The target is a UspA domain-containing protein from an unclassified Arthrobacter.

Target sequence: MSIFAGYAHTPEGEAALDHAVGLALKDGVELIVFDLDEKTSDADRVYTPHADSPAVARVRQSGVDHRWLARSDRSDDAPDELLDAAQALDATTIVIGLRSRSRVGKFLLGSNAQRILLGARVPVIAVKAAHDEF

Starting nanobody, numbered sequentially along the chain: QVQLVESGGGLVQAGGSLRLSCAASGYTDDIVRMGWYRQAPGKERELVAGIAIKNDKTYYADSVKGRFTISRDNAKNTVYLQMNSLKPEDTAVYYCAAFRLFGGLTIYWGQGTQVTVSS

This is the structural model for those sequences.
């Protein structure tokens, strides 16, 4: 059993990651951080993020059991690879960031978020950044 | 608001033992995890031990495994760190932390308690 974070390098992606850390700590389960903005050549999608990344430091300092995944460097389909990994690793929840709406109001979610929501077989929690209005 | 009060620090000879306590008060119902962190002079703050409130699952840094034990009082929001076989490199300010998940994740810190291990 695991909690999945669909981690984008955006303010809402950081908020989603922090929320996923909290859920994994609450439930005492592994956190899988699927980095939507990175690629790896490893066959099992495992990668080692840059050690001085603030997100890496926060996850490490929480003490949560975790792994970092990214999409294959031979694929452009991060949402499908996230969903495949979530099924293979028995995810119970997927946490993703929700982009702030502009004053004009964007009609649709971002394409990654929409595809994850439509394809997920488990509950999805969408998290906004603290400054999601303006 | 969550307040954390640490106690039990002090000076001890290498090989000795200390027991730290941390009592949480205030809005404690949504605390999901408590733990101990330490910061030595010139170093970054590091996680030492943690305990999940739901199921008492524990975590230990490799440097303290087998020497330190985290526990909590089921009747109170109090966690303990039993530190045995203390080494000079364990010298640091020890901070209690509480992770509260209510609408978002908030980390509350205590003021810290000094632990000094003399050789």
């Amino acid at each position: 059993m695991s909690i999945f974070a669909g981690y984008a390098h955006t303010p809402e992606g950081e908020a989603a990651l922090d929320h996923a850390v909290g859920l994994a700590l609450k439930d005492g389960v592994e956190l899988i951080v699927f980095d939507l903005d990175e690629k790896t050549s490893d066959a099992d999608r495992v990668y080692t993020p840059h050690a001085d990344s603030p997100a890496v430091a926060r996850v490490r300092q929480s003490g949560v059991d975790h792994r970092w995944l990214a999409r294959s460097d031979r694929s452009d389909d991060a949402p499908d690879e996230l969903l495949d990994a979530a099924q293979a690793l028995d995810a119970t929840t997927i946490v993703i960031g929700l982009r702030s709406r502009s004053r004009v109001g964007k009609f649709l979610l971002g394409s990654n978020a929409q595809r994850i929501l439509l394809g997920a077989r488990v509950p999805v929690i969408a998290v906004k950044a603290a400054h999601d209005e303006f | 608001q969550v307040q954390l009060v640490e106690s039990g620090g002090g000076l001890v000879q290498a090989g000795g033992s200390l027991r730290l306590s941390c009592a949480a008060s205030g809005y404690t119902d949504d605390i999901v995890r408590m733990g101990w962190y330490r910061q030595a002079p010139g170093k970054e703050r590091e996680l030492v031990a943690g305990i999940a409130i739901k199921n008492d699952k524990t975590y230990y840094a490799d440097s303290v495994k087998g020497r330190f034990t985290i526990s909590r009082d089921n009747a109170k929001n109090t966690v303990y760190l039993q530190m045995n076989s203390l080494k000079p490199e364990d010298t640091a300010v020890y901070y209690c932390a509480a992770f509260r998940l209510f609408g978002g994740l908030t980390i509350y810190w205590g003021q810290g308690t000094q632990v000094t291990v003399s050789s």

None of these binders has been made or tested; all structures and outcomes are computed predictions.

## Round 1

Problem: The binder takes Lys54 to Asp, Leu101 to Ser and Leu105 to Tyr. Lys54, in CDR2, rests against target Lys26 and forms a salt bridge with Asp27. In CDR3, Leu101 covers target His19, Gly22 and Leu23, while Leu105 meets Val21 and Gly22. How does the variant fare?

Solution: It ranks worse, so the start remains the working design. No reliable pose emerges, but aspartate may repel target Asp27, and replacing the leucines may spoil nonpolar packing.

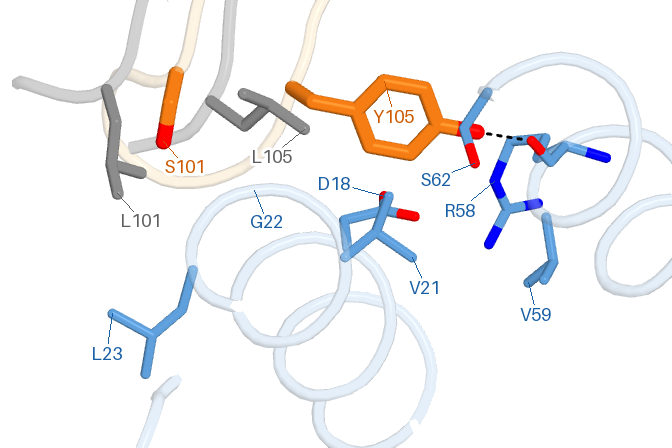
Leu105 to Tyr and Leu101 to Ser (old side chains gray, new orange), with target Val21, Gly22 and Leu23 in blue. Throughout, dashed lines are the polar contacts of just the one model drawn; the text follows the consensus of the predictions, so the two can differ.

## Round 2

Problem: What does Leu101 to Asn do alone, where the binder lies against His19, Gly22 and Leu23 of a target helix?

Solution: Predicted affinity is lower, and leucine stays. The new contacts are uncertain. Asparagine is similar in size, so its polar amide probably suits this patch poorly.

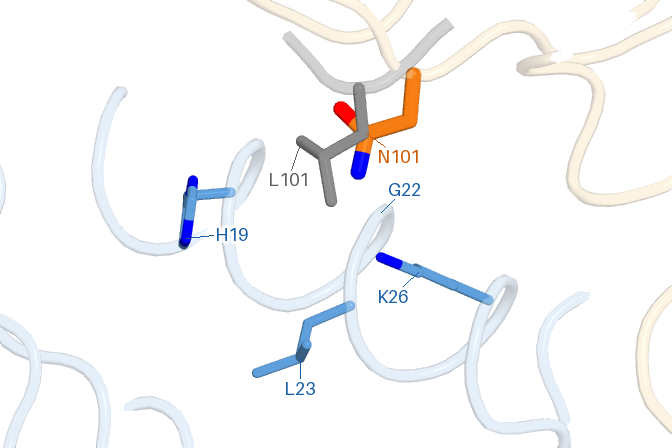
Leu101 to Asn, with target His19, Gly22 and Leu23.

## Round 3

Problem: Binder Asn55, in CDR2, only grazes target Asp27 and Gly28. What follows from Asn55 to Thr?

Solution: The rank is about the same, and asparagine is retained. The variant cannot be placed confidently, though such a marginal contact may offer little to lose.

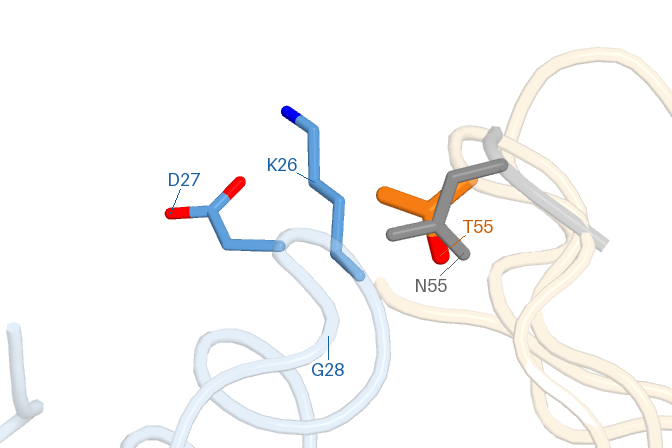
Asn55 to Thr, with target Lys26, Asp27 and Gly28.

## Round 4

Problem: Binder Leu101 to His offers a ring to target His19, Gly22 and Leu23. How does it compare?

Solution: Histidine is inferior by the score and is dropped. Its placement is unresolved, but a flat, polar ring plausibly fits the helix less well than leucine.

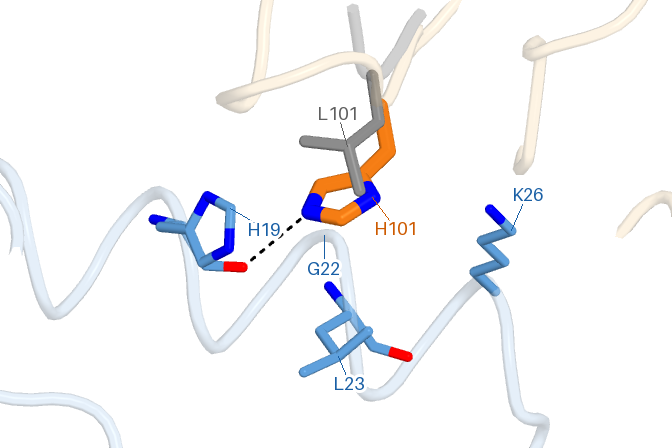
Leu101 to His, with target His19, Gly22 and Leu23.

## Round 5

Problem: Binder Leu105 sits against target Val21 and Gly22. What happens with Leu105 to Val, shorter but still nonpolar?

Solution: The variant ranks worse, so Leu105 remains. No dependable pose is available. Because target Gly22 has no side chain, the binder may need leucine's reach and shape to meet the helix.

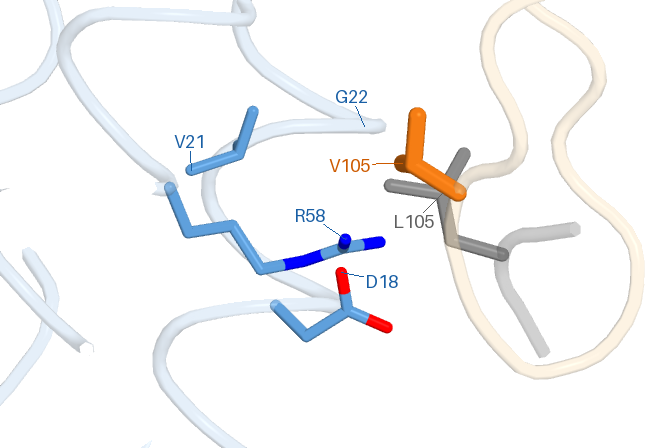
Leu105 to Val, with target Asp18, Val21 and Gly22.

## Round 6

Problem: The binder combines Lys57 to Thr, Leu101 to Ala and Leu105 to Asn. Lys57, in CDR2, lies on target Gly28, hydrogen-bonds to its backbone and forms a salt bridge with Asp65. The leucines cover the helix around target Gly22. What is the effect?

Solution: Predicted affinity falls, and nothing is kept. Lost nonpolar packing is a plausible cause, but the pose is uncertain and the mutations cannot be separated.

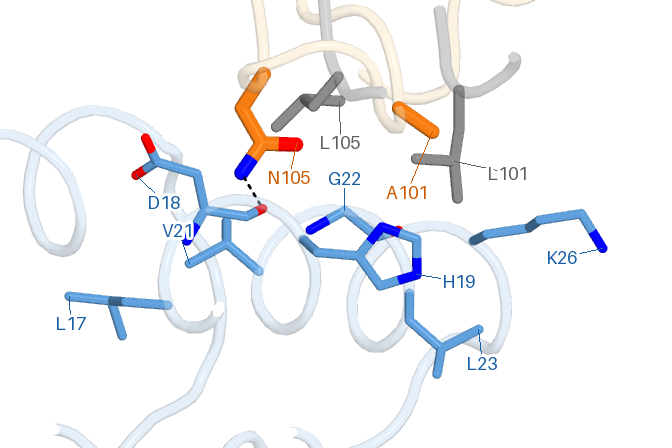
Leu105 to Asn and Leu101 to Ala, with target His19, Val21, Gly22 and Leu23.

## Round 7

Problem: Binder Lys57 engages target Gly28 and Asp65, while its CDR2 neighbour Tyr59 brushes target Gly63. How do Lys57 to Gly and Tyr59 to Phe perform together?

Solution: They rank worse and are discarded. Without a trustworthy pose, one can only suggest that glycine loosens the loop, or that the lost charge or hydroxyl matters.

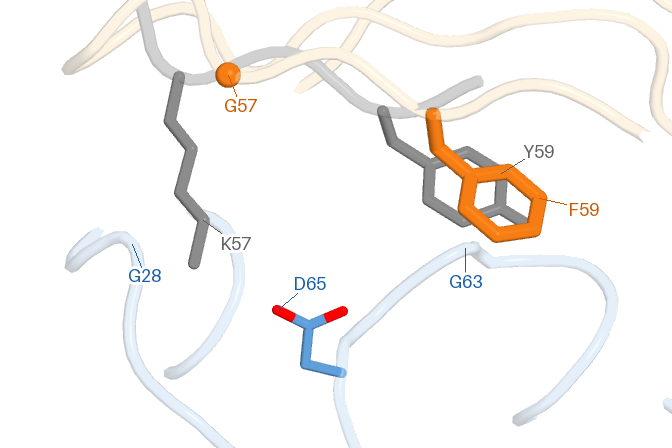
Lys57 to Gly and Tyr59 to Phe, with target Gly28, Gly63 and Asp65.

## Round 8

Problem: In CDR3, binder Phe99 presses against target Leu25 and Ser62. What comes of adding a hydroxyl through Phe99 to Tyr?

Solution: Predicted affinity is higher, and Tyr99 enters the working design. The ring keeps the same partners, so its contacts do not explain the gain. The hydroxyl may suit the partly polar surroundings.

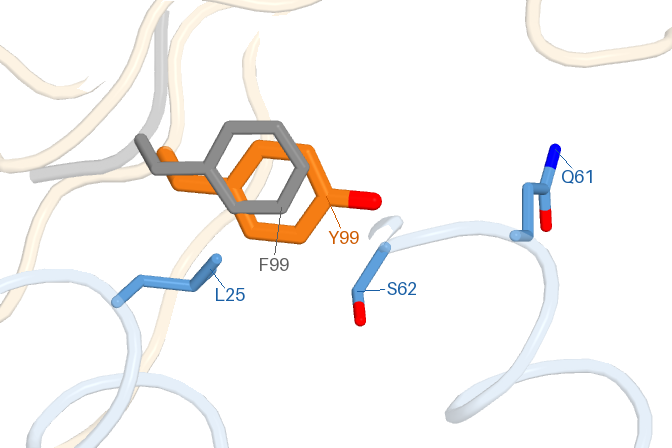
Phe99 to Tyr, with target Leu25, Gln61 and Ser62.

## Round 9

Problem: The backbone of binder Gly103, in CDR3, hydrogen-bonds to target His19. What does Gly103 to Asp do?

Solution: It ranks far worse, and glycine stays. The model settles on no clear pose. A charged side chain may crowd this close approach or disfavor the backbone shape that makes the bond.

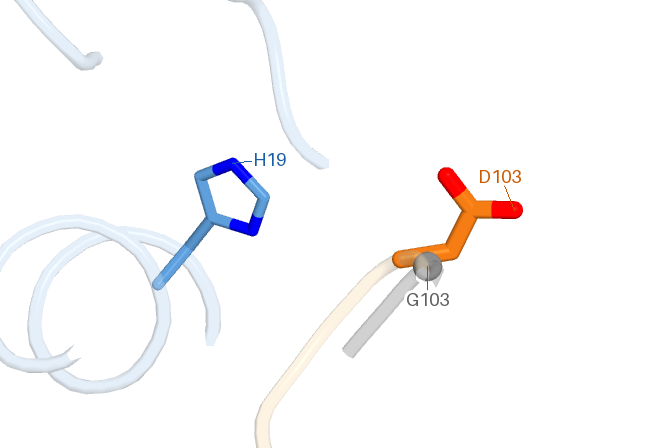
Gly103 to Asp, with target His19.

## Round 10

Problem: In the working design, binder Lys57 forms a salt bridge with target Asp65. How does Lys57 to His fare?

Solution: Predicted affinity is much lower, so lysine is retained. The new contacts are unknown, but in this design a shorter, mostly neutral histidine probably cannot replace the charge pairing.

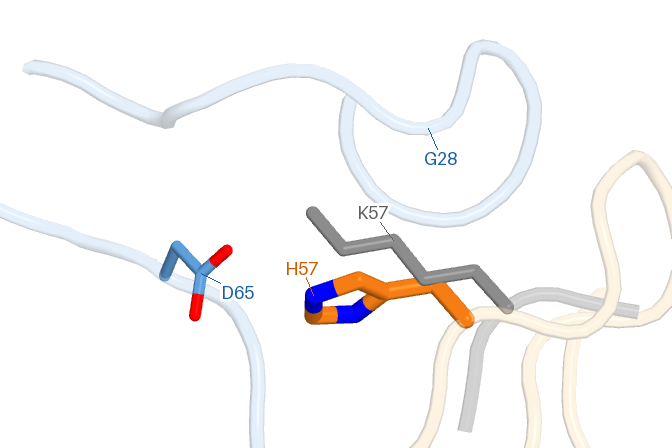
Lys57 to His, with target Gly28 and Asp65.

## Round 11

Problem: The binder takes Arg33 to Asn, Ile53 to Thr and Thr106 to Ser. Arg33, in CDR1, leans on target Leu25 and Ser62 and hydrogen-bonds to the Ser62 backbone. Ile53 in CDR2 and Thr106 in CDR3 make no consistent target contact. What results?

Solution: The combination is superior by the score, and all three carry forward. Asn33 touches only target Leu25, while Thr53 and Ser106 still lack steady partners. Binder Asn55 gains a hydrogen bond to the target's Asp27 backbone, and binder Lys57 trades its salt bridge for packing and a backbone hydrogen bond at Gly28. A smaller residue at 33 may let CDR2 resettle, but no mutation can be credited alone.

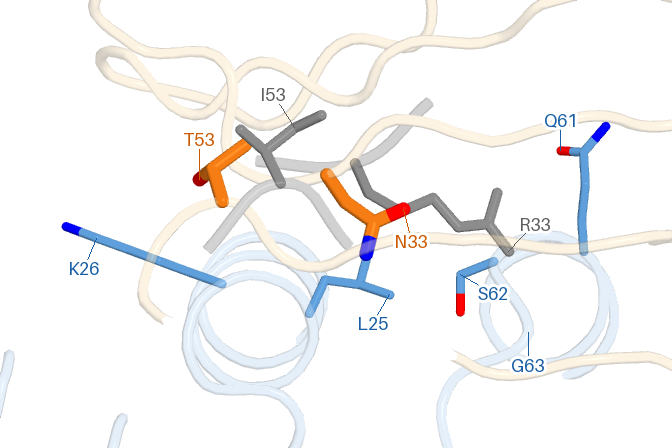
Arg33 to Asn and Ile53 to Thr, with target Leu25, Lys26 and Ser62.

## Round 12

Problem: Binder Lys54 lies along target Lys26 and Asp27, pairing with the latter's charge, while binder Lys57 rests on and hydrogen-bonds to Gly28. What happens with Lys54 to Val plus Lys57 to His?

Solution: The pair ranks far worse, leaving the working design unchanged. No pose is convincing. Removing both lysines may cost CDR2 its polar contacts without enough packing in return.

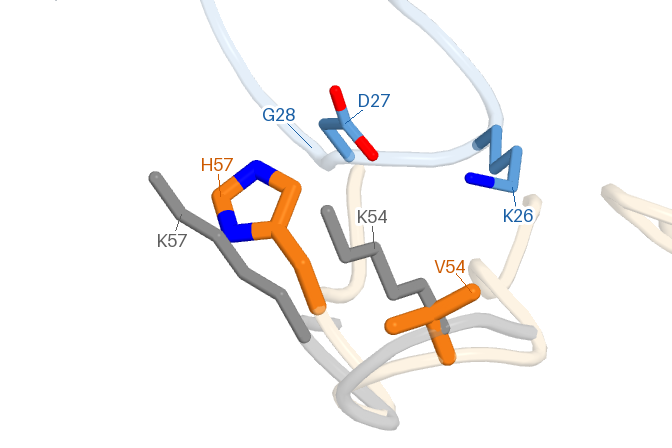
Lys54 to Val and Lys57 to His, with target Lys26, Asp27 and Gly28.

## Round 13

Problem: Binder Leu105 now meets target Asp18, Val21 and Gly22, whereas Ile107, also in CDR3, has no regular partner. How do Leu105 to Ile and Ile107 to Phe compare?

Solution: They are far inferior by the score, and neither is kept. The geometry is uncertain. Isoleucine, like valine, branches near the backbone and may fit poorly at 105, though Phe107 could also be responsible.

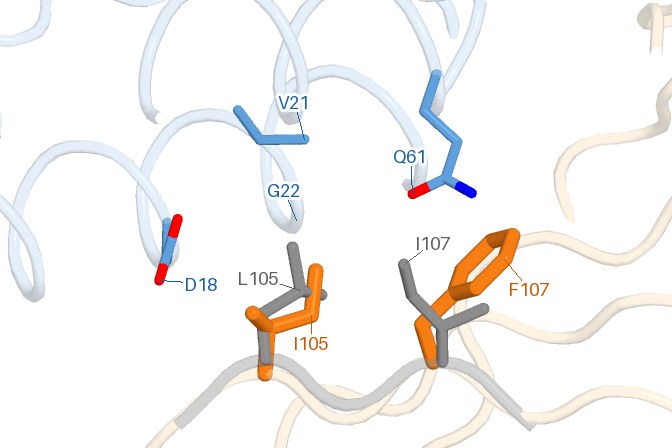
Leu105 to Ile and Ile107 to Phe in overlaid binders, with target Asp18, Val21, Gly22 and Gln61.

## Round 14

Problem: Binder Ala52, in CDR2, just skims target Leu25, Lys26 and Gly28. Binder Lys54 contacts Lys26 and forms its salt bridge with Asp27. What do Ala52 to Ile and Lys54 to Val bring?

Solution: The variant ranks better and becomes the working design. Ile52 reaches target Leu25, and Val54 rests on Lys26 without the salt bridge. Binder Val32 gains contact with target Leu25, and framework Leu47 with Gln61. Binder Asn33 leaves Leu25 to bond with the Ser62 backbone, while binder Asn55 and Lys57 lose their hydrogen bonds to the target backbone. Added packing plausibly outweighs the polar losses. Val54 also appears in round 12, so the accompanying mutation seems to matter.

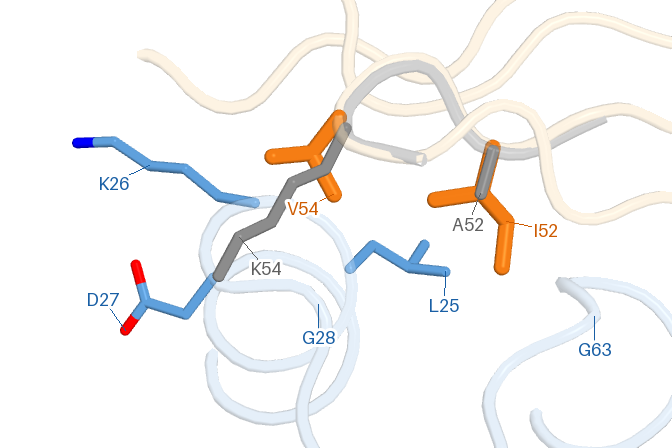
Ala52 to Ile and Lys54 to Val in overlaid binders, with target Leu25, Lys26 and Asp27.

## Round 15

Problem: Binder Lys57 again pairs with target Asp65, and Gly104 in CDR3 lightly touches target His19. What follows from Lys57 to His with Gly104 to Lys?

Solution: Predicted affinity is about the same, so the working design stands. His57 has no steady contact, and Lys104 only grazes His19. The contacts do not explain the contrast with round 10; the newer CDR2 packing or the added lysine may compensate.

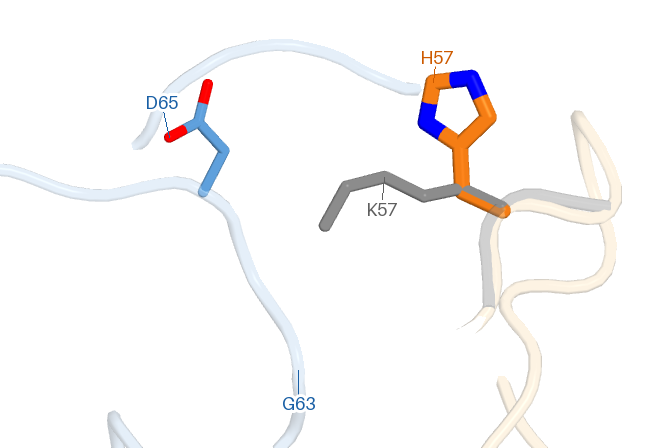
Lys57 to His, with target Gly63 and Asp65.

## What the predictions favor

The best design comes from round 14 and ranks far better than the start, with a confidently modelled interface. It carries Arg33 to Asn, Ala52 to Ile, Ile53 to Thr, Lys54 to Val, Phe99 to Tyr and Thr106 to Ser.

Final sequence: QVQLVESGGGLVQAGGSLRLSCAASGYTDDIVNMGWYRQAPGKERELVAGIITVNDKTYYADSVKGRFTISRDNAKNTVYLQMNSLKPEDTAVYYCAAYRLFGGLSIYWGQGTQVTVSS

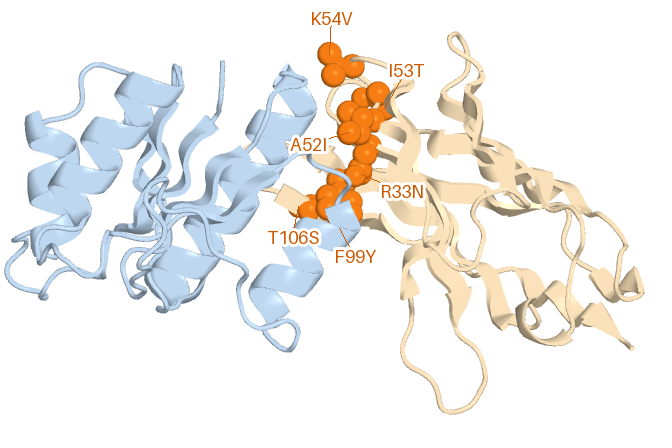
The final complex, with the target pale blue, the binder pale orange and side chains that differ from the start as orange spheres.

The predictions favor nonpolar cover along the target helix from Asp18 to Lys26. Binder Leu101 and Leu105 supply it from CDR3, with Gly103 bonding through its backbone to target His19. Binder Val32, Ile52 and Val54 cover target Leu25 and Lys26, although Ile52 and Val54 are supported only as a pair.

Around target Gln61, Ser62 and Gly63, the favored binder mixes packing with hydrogen bonds to the target backbone. Its Asn33, Tyr37 and Tyr59 make those bonds, Leu47 adds packing, and tyrosine is preferred to phenylalanine at 99. Lysine is the safer choice at 57, opposite target Asp65, though its value appears to depend on context.

The predictions argue against small or polar residues at 101, aspartate at 103, and replacing Leu105, even with valine, a close nonpolar relative.